Client: The site on this bacterial Tyr recombinase domain-containing protein mixes positive charges, aromatic rings and small hydroxyl groups. How does a 70-residue minibinder satisfy all three?

The target: MGSSIPIKNIQEINCIKDLYRQKNQISELIMFTLAINTGIDLISLLNLRVKDIKNKKYLCIEKNKSIPLNEEILKLIAEVIKDKKNNEYLFSNANGNKRHRTTVFYSFKNIIAELGLRNKYSVASWRKTFAYHYYHKYKDLSYLQWLFNQTNINMALKFIDEDENMNLRYRDGISL

The starting binder: GADELIDAILDVMNDMNPPNLKIIFEKQMEIQKGDEDPDEDALEALLAEARAILAKQRAEEAAESGESSN

Here is the predicted structure of the unmutated complex.
């Protein structure tokens, strides 16, 4: 596991998006936006085909695990796929093949370096960013553990950069 | 396997400054020219090179920090 942390600050998220737009890196903008809104890992993201997302309001990230897509990301996806066939990769390279995850990693590290954030974030931050903001909206750590197949609460808390003591609250037992 | 070597190289790259990051990225992409079966010996050599470059970077950064300590 890398040392990267979730992007907790919304302004930093917006700066990343804006810099991708300024550089005309629209595919990378959509990859980033999709990942932080669904928690899909990079390998699964790069394996997506147009048919996996076309006309769907949910993204299946694993068997029986789906995340709803918001209106903004649905609009962005529609722009990406308008000239693509169903069996094409959603995010392809110039040859029409699947993109190498190394190129996505490098692109993001360059963005982060330009923003002075290179010591904090990497592509490993993307899933953690989703998990962090999901947790703070819904307060449902158990759902995240299920969604990401994490069996230990301390591992889930570390994944979203939280302390065990903060979340346990010395819970009382139950009396059946 | 090749995926584990790639993961290890990315982990080292994560701590690199931009010039060093570019050096390792370009070498890695040369090895991986869209080929699904990249040369594992080449990846192992690149991993060793990446570790050496990062160690040199860290030594240079420590020397600069020592001059500006506290």

Consultant: It starts with acids from its first helix against the target's Arg101, and hydrophobic side chains from two helices over Thr102, Phe105 and Tyr106. Every structure and binding effect here is a computed estimate, untested by experiment.

Client: The binder's Leu10 touches the target's Thr102 and Phe105, Lys22 touches Tyr106, and Gln28 hydrogen-bonds to Thr102. Should I expect L10M, K22R and Q28K to leave binding intact?

Consultant: No, the prediction is much worse, with no reliable pose. Lys28 may bring unwelcome charge to a positive site, but the three effects can't be separated.

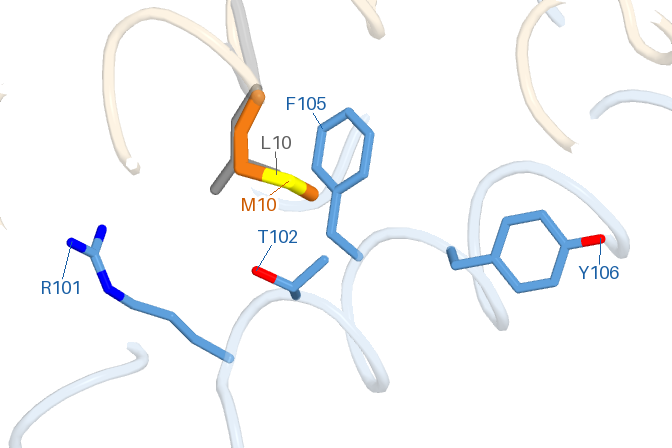
L10M overlaid on the starting pose near target Arg101, Thr102, Phe105 and Tyr106, with the old side chain gray, the new orange and target residues blue. The close-ups each come from a single predicted structure, whose polar contacts are dashed; the text follows the consensus of the predictions, so the two can differ.

Client: Asp3 forms a salt bridge and a backbone hydrogen bond with the target's Arg101. Would D3E help engagement, together with Q28L at that Thr102 contact?

Consultant: Yes, it should, and this becomes the current lead. Glu3 keeps the salt bridge and Leu28 rests on Thr102, although hydrogen bonds go at both positions and between the binder's Gln32 and the target's His100. Longer acidic reach or hydrophobic cover for threonine's methyl group may compensate.

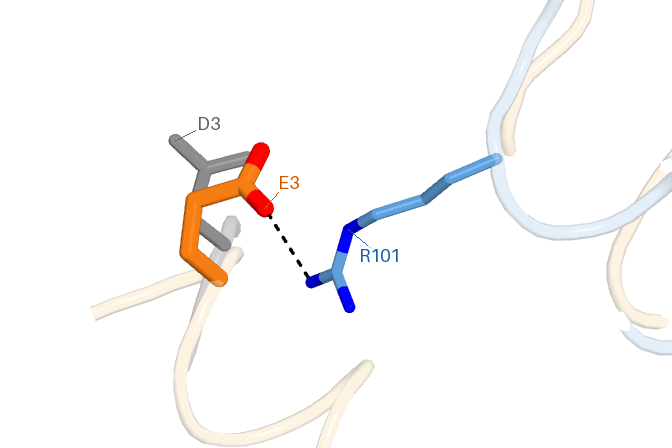
D3E beside target Arg101.

Client: In that lead, Leu10 touches the target's Phe105, Phe25 covers Thr102, Thr103 and Tyr106, and Leu28 meets Thr102. Should L10W, F25E and L28T improve it?

Consultant: No, expect a steep decline and no dependable pose. Replacing a central ring with a charge probably costs packing, though the other mutations may contribute.

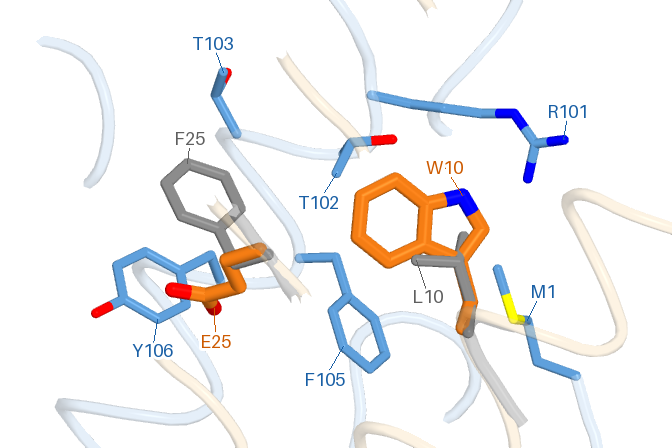
L10W and F25E overlaid on the lead's pose near target Arg101, Thr102, Phe105 and Tyr106.

Client: Gln32 now lies against the target's His100 and hydrogen-bonds to Thr102. Up, down or flat for Q32S?

Consultant: Sharply down in the prediction, with placement uncertain. Serine can hydrogen-bond too, but is probably too short to reach.

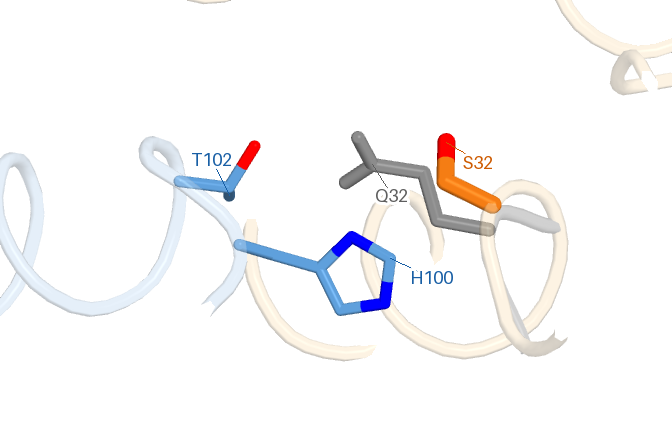
Q32S overlaid on the lead's pose beside target His100 and Thr102.

Client: Lys22 only grazes the target's Tyr106. With K22F, is binding tightened or loosened?

Consultant: Greatly loosened, by the look of the model, which finds no convincing pose. So faint a contact doesn't explain that, and an aromatic neighbor evidently doesn't guarantee useful stacking.

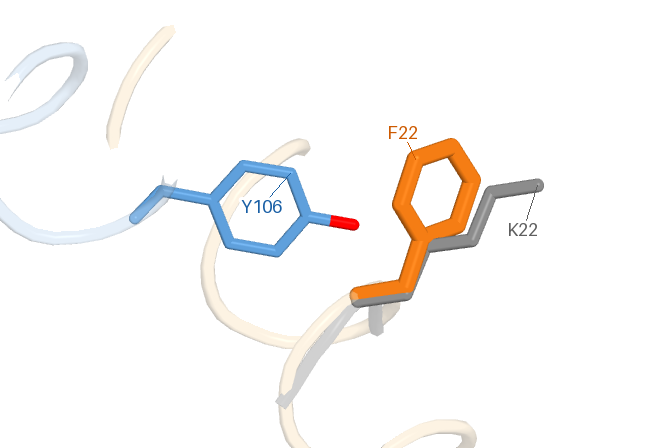
K22F overlaid on the lead's pose beside target Tyr106.

Client: Asn17, in a binder loop, brushes the target's Arg118. Should I expect N17F to change binding?

Consultant: Yes, much for the worse, as modeled. Phe17 finds no steady partner, the binder shifts, and its Met16 loses a backbone hydrogen bond to Arg118. Asparagine may support a loop shape that phenylalanine disfavors.

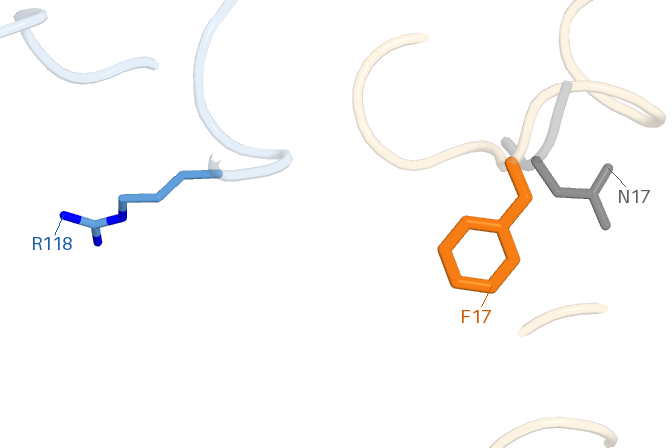
N17F near target Arg118.

Client: Glu3 and Asp7 pair with the target's Arg101, while Asn14 touches Phe105 and hydrogen-bonds to Lys109. Would E3A, D7L and N14R help?

Consultant: No, they should badly hinder engagement, and no pose is trustworthy. Removing two acids while adding a positive charge near Lys109 plausibly spoils the charge match.

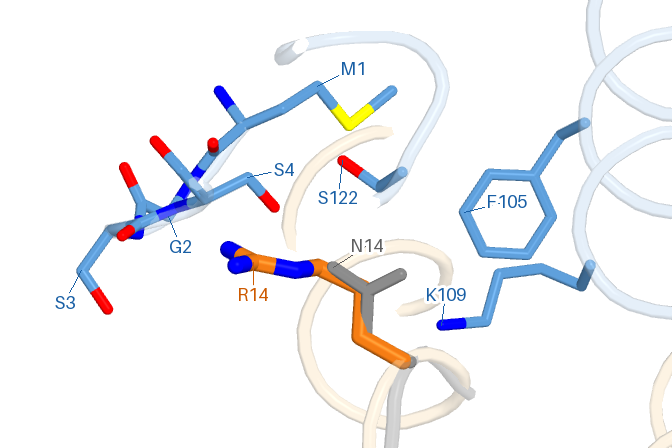
N14R overlaid on the lead's pose near target Phe105, Lys109 and Ser122.

Client: Leu28 sits on the target's Thr102, and Met29 spans His100, Thr102 and Thr103. Should we expect improvement from L28N and M29W?

Consultant: No, expect a large decline, without a clear docking position. Asparagine offers less hydrophobic surface, and rigid tryptophan may not fit where methionine bends.

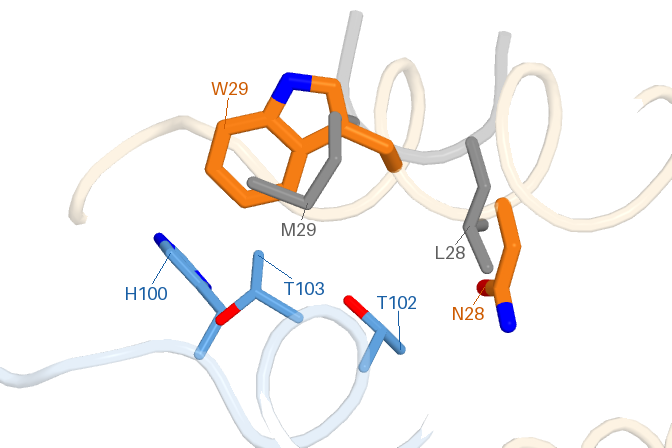
L28N and M29W near target His100, Thr102 and Thr103.

Client: Ile6 leans on the target's Arg101, Leu10 on Phe105, and Asn17 skims Arg118. Up, down or flat for I6D, L10V and N17Q?

Consultant: Far down, computationally, and the pose is unresolved. Shorter side chains at 6 and 10 may leave gaps, even with an acid added near arginine, but no mutation is isolated.

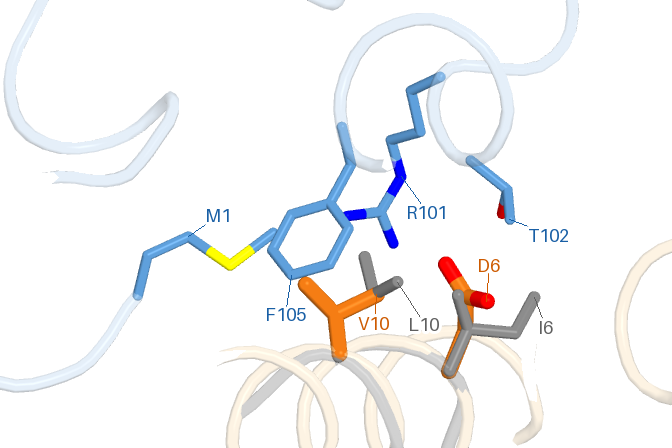
I6D and L10V overlaid on the lead's pose near target Arg101, Thr102 and Phe105.

Client: Take Leu10 alone, against the target's Phe105. Does L10H tighten or loosen binding?

Consultant: It is predicted to tighten it, giving a new lead. His10 touches Arg101, Thr102 and Phe105, and hydrogen-bonds to Thr102. Its compact ring seems to combine packing with a polar bond that leucine, methionine and valine cannot supply, without tryptophan's bulk.

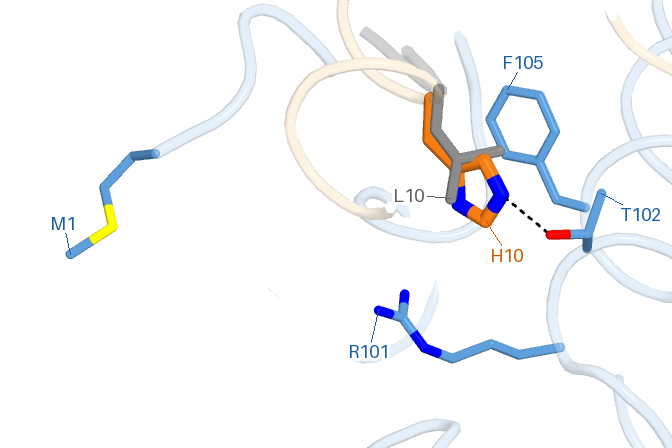
L10H among target Arg101, Thr102 and Phe105.

Client: Asn14 meets the target's Phe105 and Lys109, while Glu30 and Asp37 have no steady target contact. Should N14T, E30A and D37P leave binding intact or change it?

Consultant: Change it for the better, the model suggests, so all three carry forward. Thr14 keeps a backbone hydrogen bond to Lys109 and trades Phe105 for Lys120 and Ser122. The binder's Asp15 gains a salt bridge to Lys120 and its Leu21 reaches Lys109, though the Met16 bond to Arg118 goes. Threonine may let this helix end settle better, but Ala30 and Pro37, still clear of the target, could help through the fold.

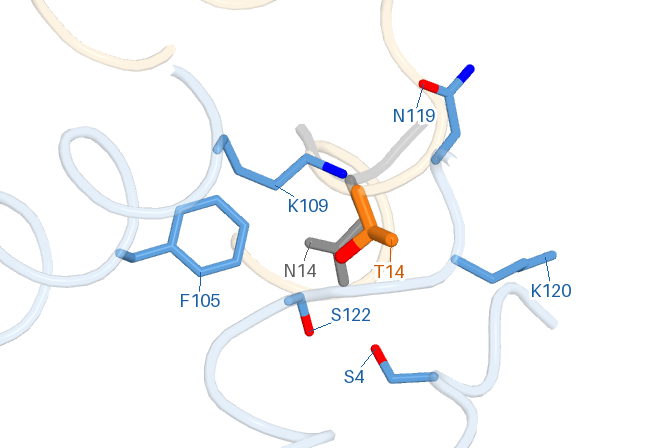
N14T near target Phe105, Lys109, Lys120 and Ser122.

Client: Asp15 now pairs with the target's Lys120, and Lys22 still skims Tyr106. Would D15N and K22M help engagement?

Consultant: No, they should hinder it severely, leaving no credible pose. Neutral asparagine cannot keep that salt bridge, but losing Lys22 may matter as much.

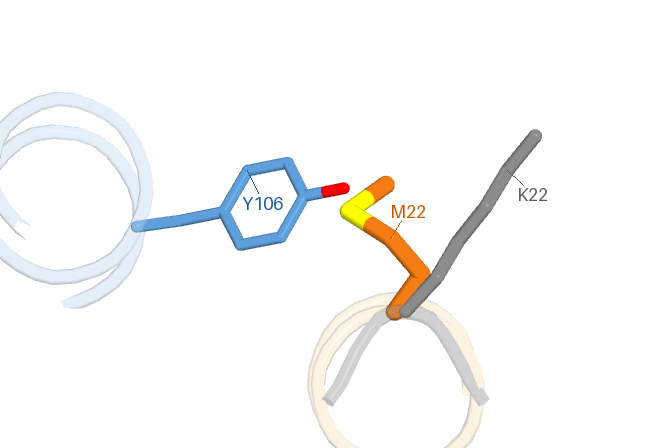
K22M overlaid on the lead's pose beside target Tyr106.

Client: Ser69, at the end of the binder's third helix, has no steady target contact. Should S69E improve things?

Consultant: No, expect no meaningful change, and the lead stays. Glu69 finds no partner either, so its charge is probably too remote to matter.

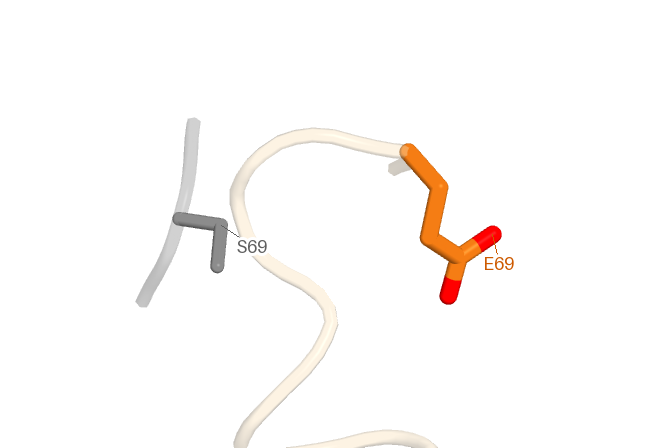
S69E with the earlier binder overlaid on the new pose and no target residue close enough to draw.

Client: Glu3 holds the target's Arg101, while Lys22 and Lys33 lightly touch Tyr106 and His100, respectively. Up, down or flat for E3M, K22L and K33A?

Consultant: Well down in the prediction, with no settled pose. Methionine forfeits the salt bridge, a plausible cost, though the lysine replacements may share the blame.

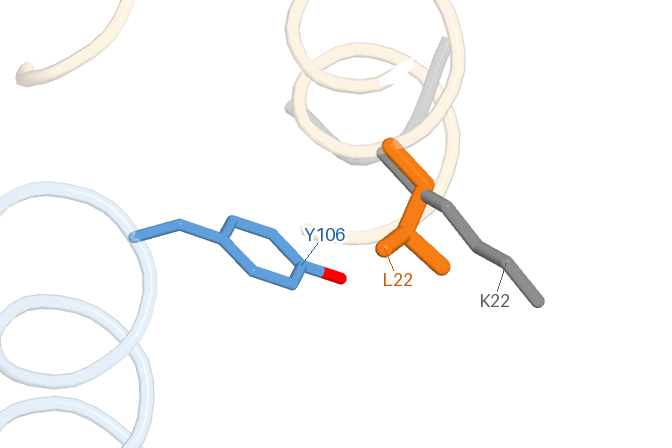
K22L overlaid on the lead's pose beside target Tyr106.

Client: Ile6 contacts the target's Arg101, and Leu28 its Thr102. Tightened or loosened with I6V and L28Q?

Consultant: Much loosened in the model, and placement is doubtful. Both reduce hydrophobic cover. Yet the starting design docks with Gln28, so glutamine alone is not an obvious explanation.

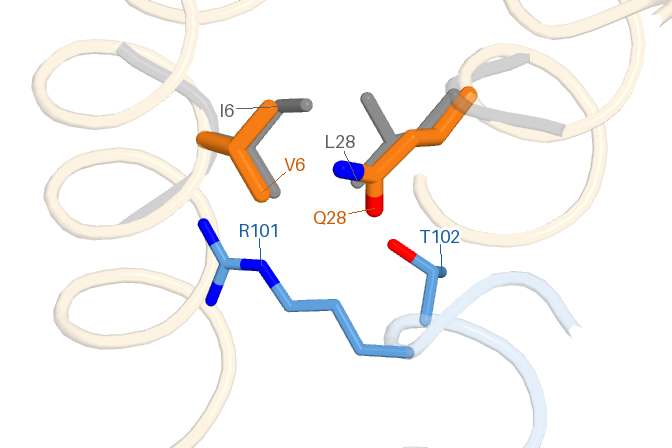
I6V and L28Q overlaid on the lead's pose near target Arg101 and Thr102.

Client: Asp7 pairs with the target's Arg101, Lys22 grazes Tyr106, and Phe25 lies across Thr102 and Tyr106. Should I expect D7Y, K22V and F25W to change binding?

Consultant: Yes, expect it to be far worse, with no pose to rely on. Tyrosine removes a charge pair, valine suits helices poorly, and tryptophan may crowd the interface. Any could be responsible.

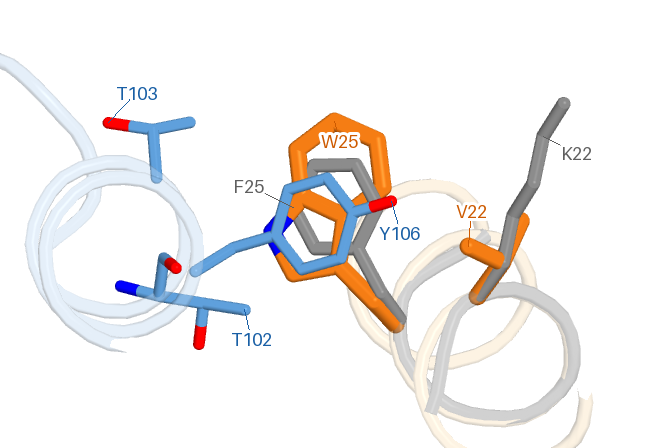
K22V and F25W overlaid on the lead's pose near target Thr102, Thr103 and Tyr106.

Client: Which design is best overall?

Consultant: The one carrying D3E, L10H, N14T, Q28L, E30A and D37P. It is predicted to bind far better than the start, with a confidently modeled interface.

Its sequence: GAEELIDAIHDVMTDMNPPNLKIIFEKLMAIQKGDEPPDEDALEALLAEARAILAKQRAEEAAESGESSN

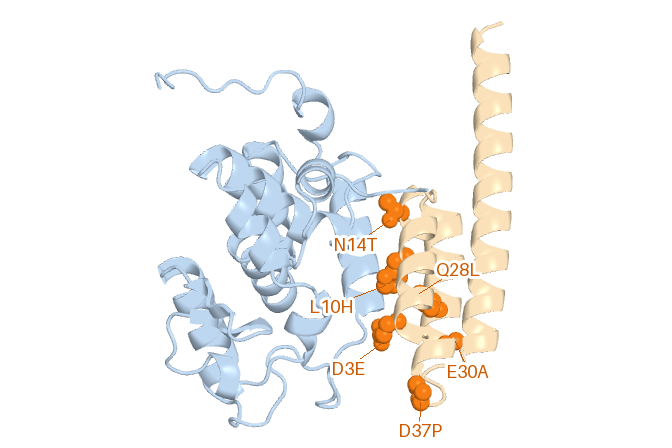
The final complex, with the target pale blue, the binder pale orange and the changed side chains as orange spheres.

Client: So what does this target want?

Consultant: The predictions favor acids at binder positions 3 and 7 for the target's Arg101, and at 15 for Lys120. They favor histidine at 10 to pack and hydrogen-bond at Thr102, a long polar glutamine at 32 to reach the same residue, and threonine at 14 near Lys109 and Ser122.

The hydrophobic contacts come from the binder's Ile6 on Arg101, Met13 on Phe105, Leu21 and Phe25 on Tyr106, and Leu28 and Met29 around Thr102. Most of these preferences rest on modeled contacts or combined mutations, so the evidence is clearest for His10 and Gln32.

The predictions argue against removing those acids, making the hydrophobic patch more polar, or crowding it with tryptophan. They also favor keeping Asn17 and Lys22: phenylalanine alone at either position is computed to be very costly, however lightly the original residue touches the target.